Mutating a minibinder against a nucleotide-diphospho-sugar transferase domain

The target, a nucleotide-diphospho-sugar transferase domain-containing protein from the Patescibacteria group: MKNLMIYVHPSKGFTEEYAGLVKVQIDDAVRRWKKENIILAVNFPYSYNGIDSIVVPDDLFCGHHKKASKINVIYYLIDNKMIDGLCWFHDFDAYQLQELPEDLLGDKDAAFTDYGFNPSWNTGSFFFTPKARDVFELIRTTMDRRHANEEQTLNLLTSKNTANINQRYKKLNNTYNLGQKWESDFAYKKADKPIRVLHFHPRMPDVYERVKPLIPDYLMEIFKKHGY

The starting binder, 79 residues long: SEEDRKEAELLAEELAFLIRYLGKYLERRANRSEDDDPDDEDDDFYPYYKDPEDADLPAEALIDTIAEVAEKLAEVLSR

Computed backbone of the complex, before any changes:
Amino acid sequence: MKNLMIYVHPSKGFTEEYAGLVKVQIDDAVRRWKKENIILAVNFPYSYNGIDSIVVPDDLFCGHHKKASKINVIYYLIDNKMIDGLCWFHDFDAYQLQELPEDLLGDKDAAFTDYGFNPSWNTGSFFFTPKARDVFELIRTTMDRRHANEEQTLNLLTSKNTANINQRYKKLNNTYNLGQKWESDFAYKKADKPIRVLHFHPRMPDVYERVKPLIPDYLMEIFKKHGY
Amino acid sequence: SEEDRKEAELLAEELAFLIRYLGKYLERRANRSEDDDPDDEDDDFYPYYKDPEDADLPAEALIDTIAEVAEKLAEVLSR
């Protein structure tokens, strides 16, 4: 399995928001992952803790929604055969707390997690193989046509079952992407324990305090090292 | 049973959330302008769709989900 992180920005550098989080993610990832399986795809040269970026074209930036650029990058990486096998994509504020099974997809080409209810996809953590190339192509072209972000687009495509997309992916339990943007903890109650992927931003102090009991000591030390 | 009561409580909690979420989705849809920032993080959780047909689809799917949860709750309570 590959651990895939993506960032494309016109400034050709990490903004202040992400400059610390990318280091948190790399320091955490090198504890579990062989360095050859950690993929940082960005539109500029970057090196930290023995991880060198894969440099991707600037034109993969999604001008109408910057966070949707990951769809363009994933399609590019697949189309240019720069990745093979199972990939775990995650945002810089989604943290692995447990092992991720190698057989997660079964016979599916991708796996997605919702915000705790249908139809509300959370693309902060998902899994795919290169066989999902046409799924990411469909998401990309629909994003552009609708001037929508990737989550809005996936909601539309899956609600309509466009191009039989609902046969292509597996819906994962919230343990693979436990976000913190709901008004109740029922998504936490539904999530398999222990939580495998926790998705929160440490600059949100109310959220950070609420999730601290879930954060292992080694990850707390990494946060502190980088000023969180 | 105790297990049925715990299941019913979780379903009732989910139902209450879904109804409130739908209300907030419709309120944000009604108050959103074409000039609003599409990079607003609240747009990820309460998505805005410029095309009314696209905006109607998530609302219809939410109503279907609400109906499914309510039906399951009624089933659990009838045990």
């Amino acid at each position: 399995m590959k651990n895939l992180m993506i960032y494309v920005h016109p400034s050709k550098g990490f903004t202040e928001e992400y400059a610390g989080l990318v280091k948190v993610q790399i320091d955490d990832a090198v504890r579990r992952w062989k360095k050859e399986n950690i993929i940082l795809a960005v539109n500029f040269p970057y090196s930290y803790n023995g991880i060198d970026s894969i440099v991707v074209p600037d034109d993969l930036f999604c001008g109408h929604h910057k966070k949707a650029s990951k769809i363009n990058v994933i399609y590019y990486l697949i189309d240019n055969k720069m990745i093979d096998g199972l990939c775990w994509f995650h945002d810089f504020d989604a943290y692995q707390l447990q092992e991720l099974p190698e057989d997660l997809l079964g016979d599916k080409d991708a796996a997605f997690t919702d915000y705790g209810f249908n139809p509300s996809w959370n693309t902060g953590s998902f899994f795919f193989t290169p066989k999902a190339r046409d799924v990411f192509e469909l998401i990309r072209t629909t994003m552009d046509r609708r001037h929508a972000n990737e989550e809005q687009t996936l909601n539309l495509l899956t609600s309509k079952n466009t191009a039989n997309i609902n046969q292509r992916y597996k819906k994962l339990n919230n343990t693979y992407n436990l976000g913190q943007k709901w008004e109740s903890d029922f998504a936490y109650k539904k999530a398999d324990k222990p939580i495998r992927v926790l998705h929160f931003h440490p600059r949100m102090p109310d959220v950070y305090e609420r999730v601290k009991p879930l954060i292992p000591d080694y990850l707390m030390e990494i946060f502190k090292k980088h000023g969180y | 049973s105790e297990e049925d009561r715990k299941e019913a409580e979780l379903l009732a909690e989910e139902l209450a959330f879904l109804i409130r979420y739908l209300g907030k989705y419709l309120e944000r849809r009604a108050n959103r302008s074409e000039d609003d920032d599409p990079d607003d993080e609240d747009d990820d959780f309460y998505p805005y769709y410029k095309d009314p047909e696209d905006a109607d689809l998530p609302a219809e799917a939410l109503i279907d989900t609400i109906a499914e949860v309510a039906e399951k709750l009624a089933e659990v309570l009838s045990r």

The target's site includes a loop bearing Phe117 and Pro119, a helical patch with Phe186, Lys189 and Lys190, and a region running from Arg146 through Gln152 and Leu156 to Lys160. His65, Lys66 and Lys67 also contribute.

All structures and binding effects here, however believable, are computed and not measured. Each step mutates the parent, the best binder so far. Mutated residues are always the binder's, and the partners they touch are the target's.

Problem: In step 1, what does E14D/D39I do? Glu14, in the first helix, packs against Phe186 and forms a salt bridge with Lys190, while loop residue Asp39 grazes His64, His65 and Lys66.

Solution: By the model, the variant is far less likely to bind, and it has no reliable pose. The shorter Asp14 may fall short of its partners, though Ile39 could also be responsible.

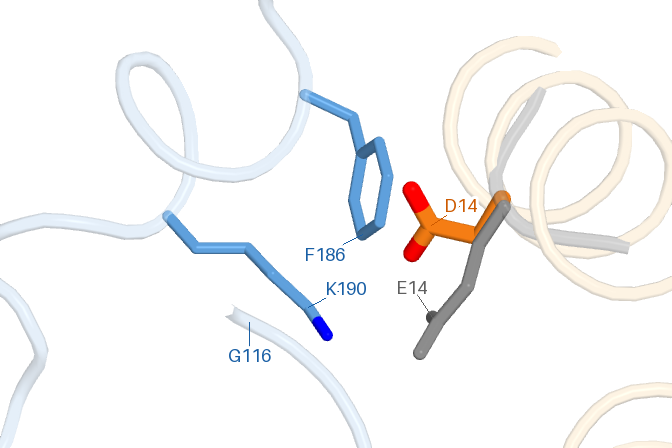
E14D near target Phe186 and Lys190, with the old side chain gray, the new one orange and target residues blue. Throughout, dashed lines are the polar contacts of just the one model drawn; the text follows the consensus of the predictions, so the two can differ.

Problem: Step 2 tries L10F/P47A/L57P. Leu10 rests on Phe186 and Lys189, loop residue Pro47 on Gln152, and Leu57 on Ser159 and Lys160. What follows?

Solution: The modelled interface deteriorates sharply, leaving no trustworthy placement. Proline lacks a backbone NH and may disturb the third helix at position 57.

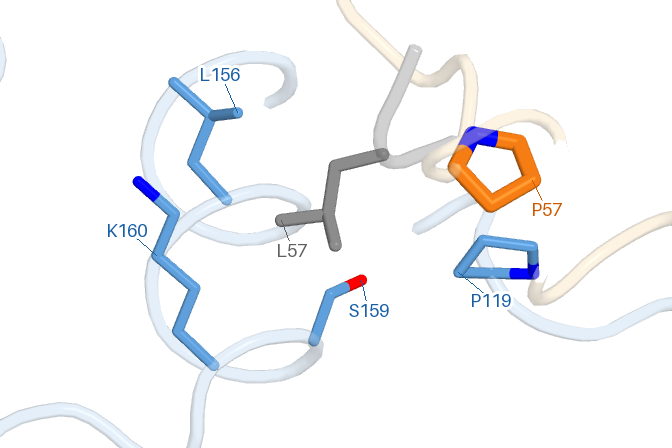
L57P beside target Leu156, Ser159 and Lys160.

Problem: How does D43Q/L57V fare in step 3? Asp43, in the second helix, only brushes Gln152, and Leu57 lies against Ser159 and Lys160.

Solution: The modelled interface improves, and this becomes the parent. Val57 packs against Leu156 and Lys160, a nonpolar fit that may explain the gain. Gln43 makes no lasting contact here but removes a charge from a very acidic stretch. Binder Asp44 loses its hydrogen bond to Asn149.

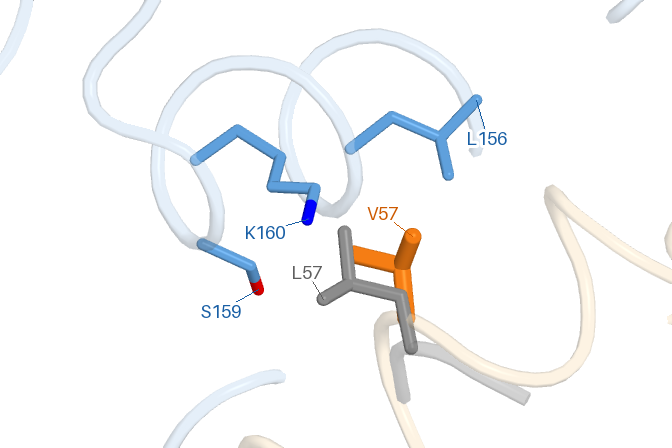
L57V with target Leu156, Ser159 and Lys160.

Problem: Step 4 makes P38A/Y49L/P58D. Pro38 sits on His65, loop residue Tyr49 contacts Gln152 and Leu156 and hydrogen-bonds to Asn155, and Pro58 grazes Pro119 and Leu156. What is the effect?

Solution: Binding becomes much less likely, by the model. Leu49 keeps the packing without the hydrogen bond, while Ala38 and Asp58 hold no steady contact. These losses apparently outweigh a salt bridge gained between binder Asp54 and target Lys160.

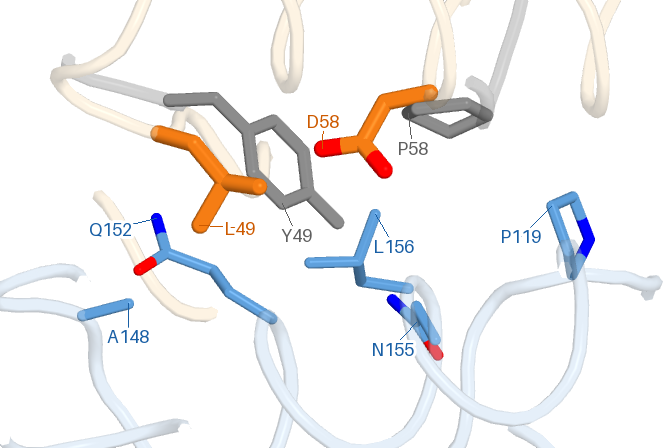
Y49L and P58D near target Pro119, Gln152, Asn155 and Leu156.

Problem: What comes of D44S/P58V in step 5? Asp44 now has no regular partner, and Pro58, in the third helix, hardly reaches Pro119 and Leu156.

Solution: The model rates this variant more likely to bind, so both mutations carry forward. Ser44 hydrogen-bonds to Lys67 and Glu151, and Val58 packs against Leu156. A neutral hydroxyl probably suits the acidic Glu151 better than a carboxylate does, and valine adds nonpolar contact. Either could account for the gain.

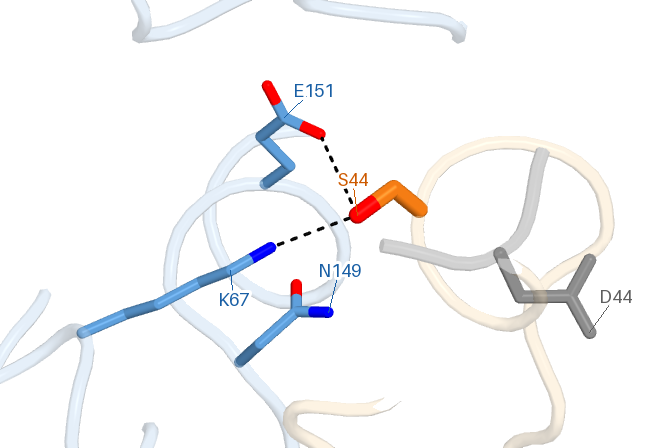
D44S with target Lys67, Asn149 and Glu151.

Problem: Step 6 combines E14L/D39P/F45A. Glu14 meets Phe186 and Lys190, Asp39 now rests on His65 and Lys66 and bonds to the Lys66 backbone, and Phe45 lies on Tyr115 and Lys181. What happens?

Solution: The modelled interface is about as good as before, and the parent stays. Leu14 keeps Phe186 without the salt bridge, Pro39 disengages, Ala45 only skims Lys181 and Trp182, and binder Ser44 loses Glu151. Either those contacts matter little or leucine's nonpolar packing offsets their loss.

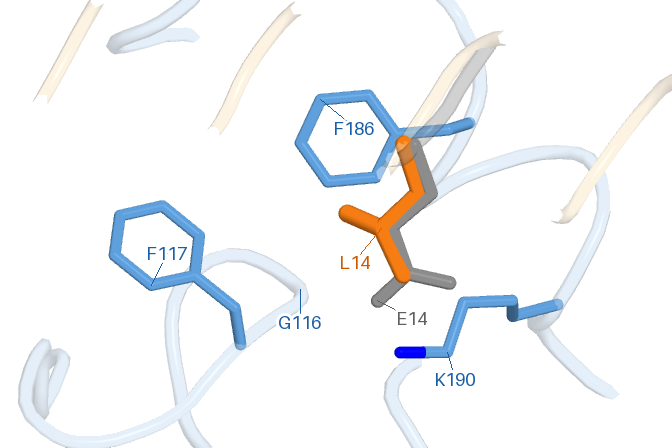
E14L near target Phe117, Phe186 and Lys190.

Problem: Where does L10F/Y49F/V58A lead in step 7? Leu10 touches Phe186 and Lys189, Tyr49 packs against Gln152 and bonds to its backbone, and Val58 covers Leu156.

Solution: The modelled interface deteriorates. Phe10 adds contact with Lys190, but Phe49 packs against Gln152 and Leu156 with no hydrogen bond, and Ala58 leaves Leu156. Binder Gln43 and Ser44 also lose bonds to Gln152 and Glu151. The missing hydroxyl and smaller side chain are plausible causes.

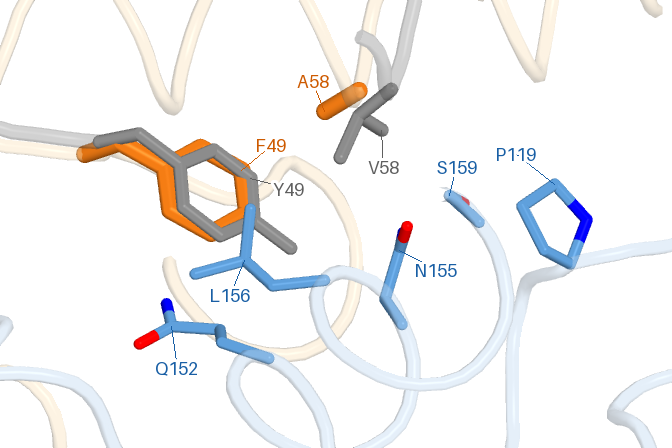
Y49F and V58A near target Gln152, Asn155 and Leu156.

Problem: Step 8 introduces D39F/Y48W/A61I. Asp39 holds His65 and Lys66, Tyr48 bonds through its backbone to Gln152, and Ala61 sits on Pro119. How does the design respond?

Solution: It is less likely to bind, by the model. Phe39 trades Lys66 for His147, Ala148, Asn149 and Gln152 while keeping His65. Trp48 retains the backbone bond, and Ile61 adds Ser159. The contacts do not clearly explain the decline.

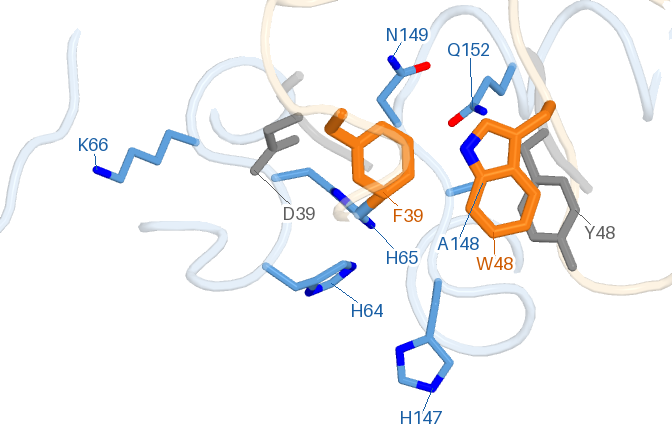
D39F and Y48W near target His65, Lys66, His147, Asn149 and Gln152.

Problem: What does step 9, E14M/R29Q/Y48Q, bring? Glu14 pairs with Lys190 and rests on Phe186, Arg29 has no stable partner, and Tyr48 makes its backbone bond to Gln152.

Solution: The modelled interface improves, giving a new parent. Met14 packs against Phe186 and Lys190, and binder Leu10 reaches Lys190 too. Gln29 stays free, and Gln48 keeps the backbone bond. Flexible methionine plausibly suits the aromatic ring and lysine's hydrocarbon stem, although its effect is not isolated.

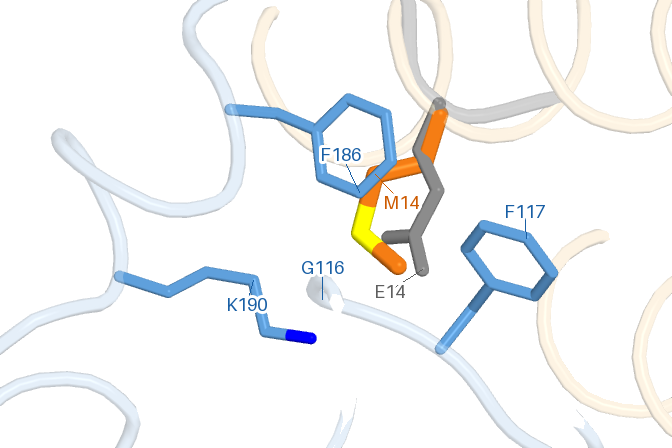
E14M near target Phe117, Phe186 and Lys190.

Problem: Step 10 tests F17Q/D51Y/D54V. Phe17, in the first helix, contacts Phe117 and Phe186. Asp51 and Asp54 form salt bridges with Arg146, and Asp54 also touches Leu156. What results?

Solution: The variant is far less likely to bind, by the model, which cannot place it with confidence. Removing aromatic packing and both acidic partners of Arg146 probably weakens separate anchors at once.

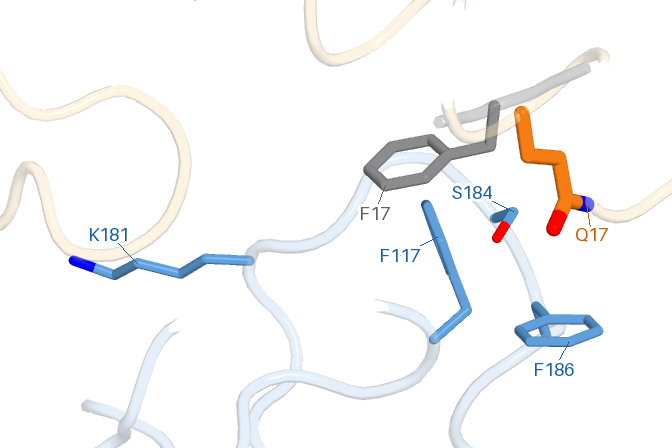
F17Q near target Phe117 and Phe186.

Problem: How does step 11, D40Y/Y49H/T65W, turn out? Asp40 has no steady partner, Tyr49 packs and bonds at Gln152, and Thr65, in the third helix, hydrogen-bonds to the Asn118 backbone.

Solution: The modelled interface deteriorates greatly. Tyr40 finds no partner, His49 keeps only the packing, Trp65 merely grazes Phe117 and Asn118, and binder Val58 leaves Leu156. The lost hydroxyl bonds are a likely cause.

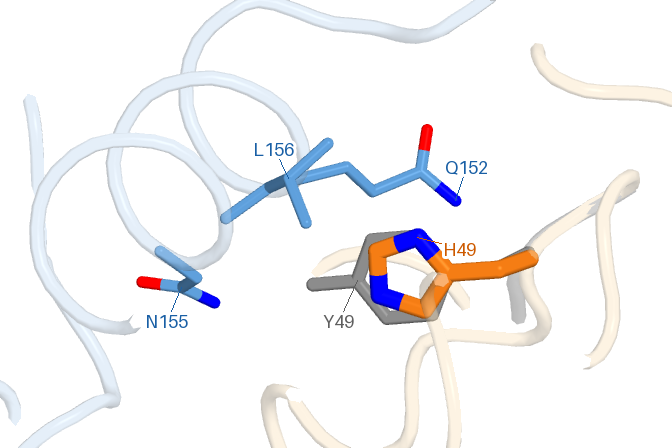
Y49H with target Gln152, Asn155 and Leu156.

Problem: Step 12 applies E13D/L18V/D54K. Glu13 pairs with Lys189 near the like-charged Asp185, Leu18 touches Phe117, and Asp54 pairs with Arg146. What changes?

Solution: Predicted binding becomes far less likely, and no dependable pose emerges. Lys54 would put a positive charge beside Arg146, while the shorter Asp13 and Val18 may also lose their reach.

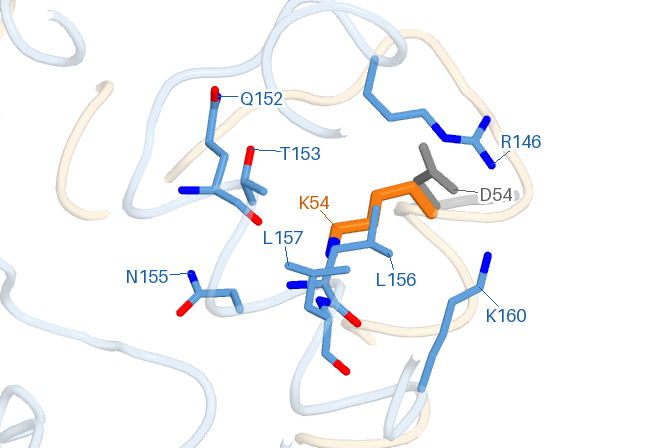
D54K among target Arg146, Leu156 and Lys160.

Problem: What about Y46P/D54H in step 13? Loop residue Tyr46 makes no lasting contact, and Asp54 lies against Arg146 and Leu156.

Solution: The modelled interface deteriorates severely and the pose is uncertain. Histidine cannot supply the negative charge for Arg146, a likely cause, though proline may also distort the loop.

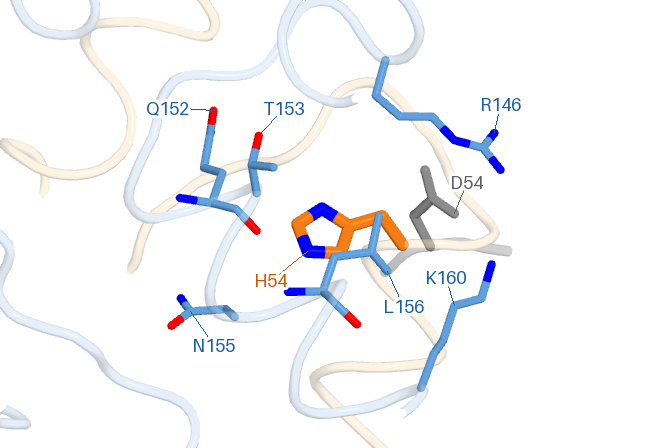
D54H near target Arg146, Gln152 and Leu156.

Problem: Step 14 brings F17E/S44L/D54N. Phe17 touches Phe117 and Phe186, Ser44 bonds to Glu151, and Asp54 pairs with Arg146. How does it do?

Solution: The model finds binding much less likely and offers no firm pose. Asparagine keeps aspartate's shape without its charge, Glu17 would set a charge against aromatic rings, and Leu44 has no hydroxyl. Any of these could contribute.

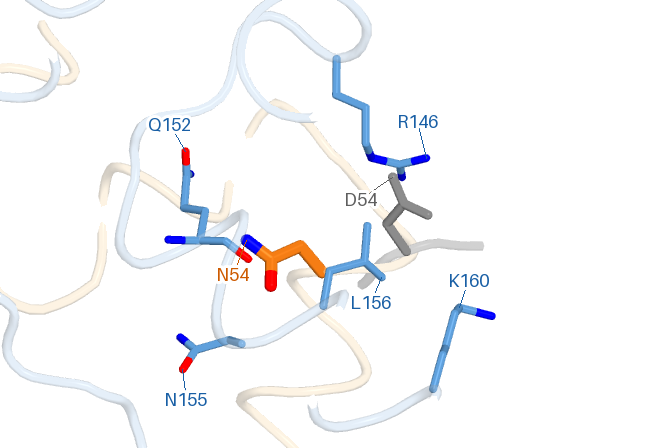
D54N near target Arg146, Leu156 and Lys160.

Problem: What is the result of F17L/A61E in step 15? Phe17 meets Phe117 and Phe186, and Ala61 rests on Pro119 and Ser159.

Solution: The modelled interface deteriorates. Leu17 keeps Phe186 but exchanges Phe117 for Trp182, Glu61 retains alanine's partners, and binder Asp39 no longer packs against Lys66. Leucine may replace the ring imperfectly, or a charge may sit poorly beside Pro119.

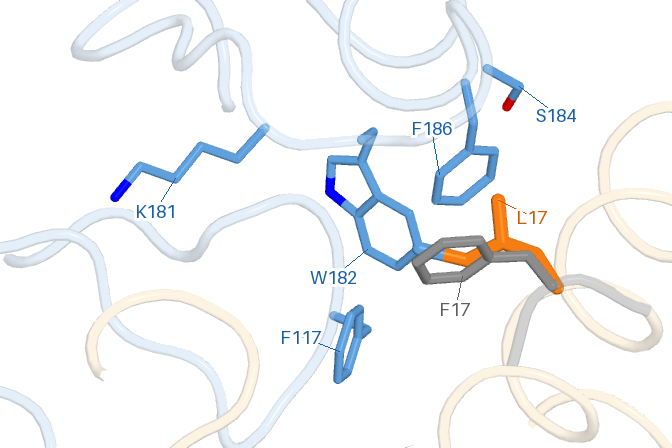
F17L with target Phe117, Trp182 and Phe186.

Problem: Step 16 pairs F17Y/D54W. Phe17 contacts Phe117 and Phe186, while Asp54 contacts Arg146 and Leu156. What do the substitutions do?

Solution: Binding is far less likely, by the model, with no credible pose. Bulky Trp54 cannot form the salt bridge, which may be reason enough, so tyrosine's own effect remains unknown.

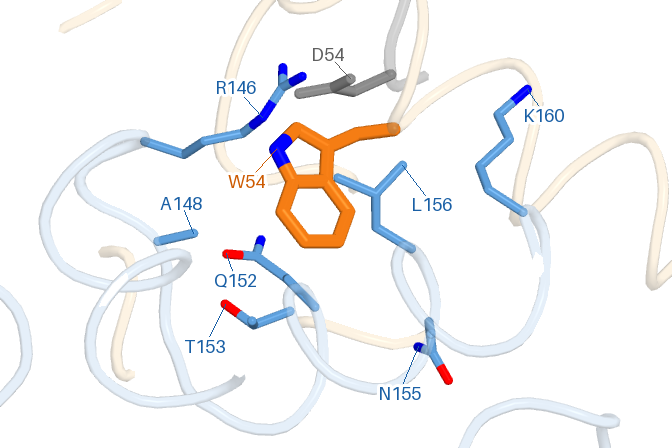
D54W among target Arg146, Gln152, Leu156 and Lys160.

Problem: How does F17I/D39V/L62A perform in step 17? Phe17 lies on Phe117 and Phe186, Asp39 on His65 and Lys66, and Leu62, in the third helix, on Phe117 and Pro119.

Solution: The modelled interface deteriorates steeply. Ile17 keeps its partners, but Val39 retains only His65, and Ala62 scarcely reaches Pro119. Binder Leu10 and Met14 lose Lys189 and Lys190, respectively. Thinner packing around Phe117 may loosen the neighboring first helix.

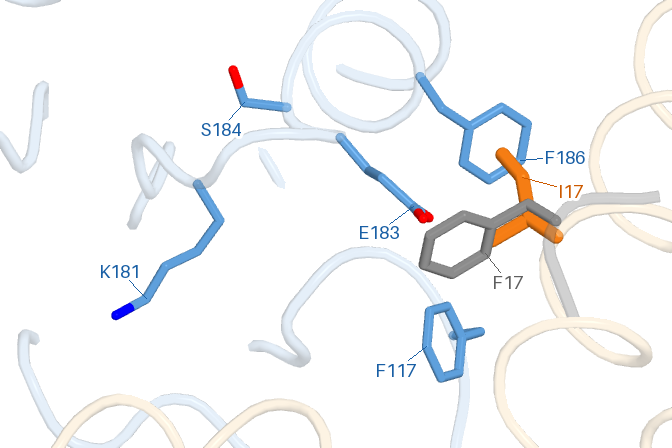
F17I near target Phe117 and Phe186.

The best design comes from step 9 and carries E14M/D43Q/D44S/R29Q/Y48Q/L57V/P58V. By the model, it is far more likely to bind than the start, and its interface is confidently placed.

Its sequence is: SEEDRKEAELLAEMLAFLIRYLGKYLERQANRSEDDDPDDEDQSFYPQYKDPEDADVVAEALIDTIAEVAEKLAEVLSR

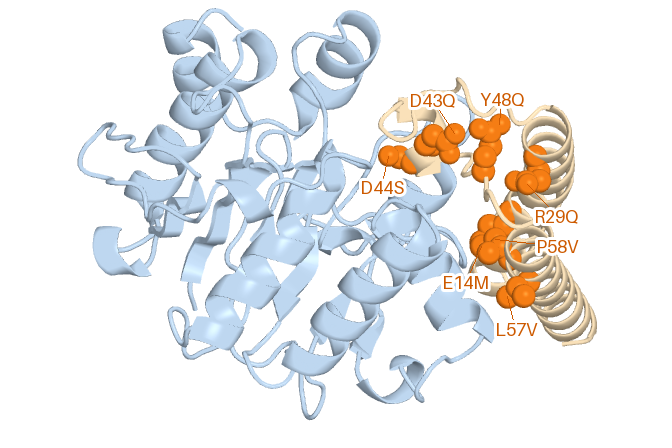
The final complex, with the target pale blue, the binder pale orange and side chains that differ from the start as orange spheres.

What does this target want? Mutations always came in groups, so each preference is an inference. The predictions favor nonpolar cover for target Phe117, Pro119 and Phe186, supplied by binder Leu10, Met14, Phe17, Leu18, Tyr21, Ala61 and Leu62, and valines at binder positions 57 and 58 against target Leu156.

They also favor acidic binder residues facing target Arg146, namely Asp51 and especially Asp54, whose every replacement accompanied a large decline. Hydroxyls suit binder Tyr49 and Thr65, which bond to the target backbone, and Ser44 beside target Glu151. Binder position 48 bonds through its backbone and needs no ring, while Phe45 appears more dispensable.

The predictions argue against removing the charge at binder position 54, replacing Phe17 or Tyr49, shrinking Leu62, putting proline at 57 or adding bulk merely to touch more of the target.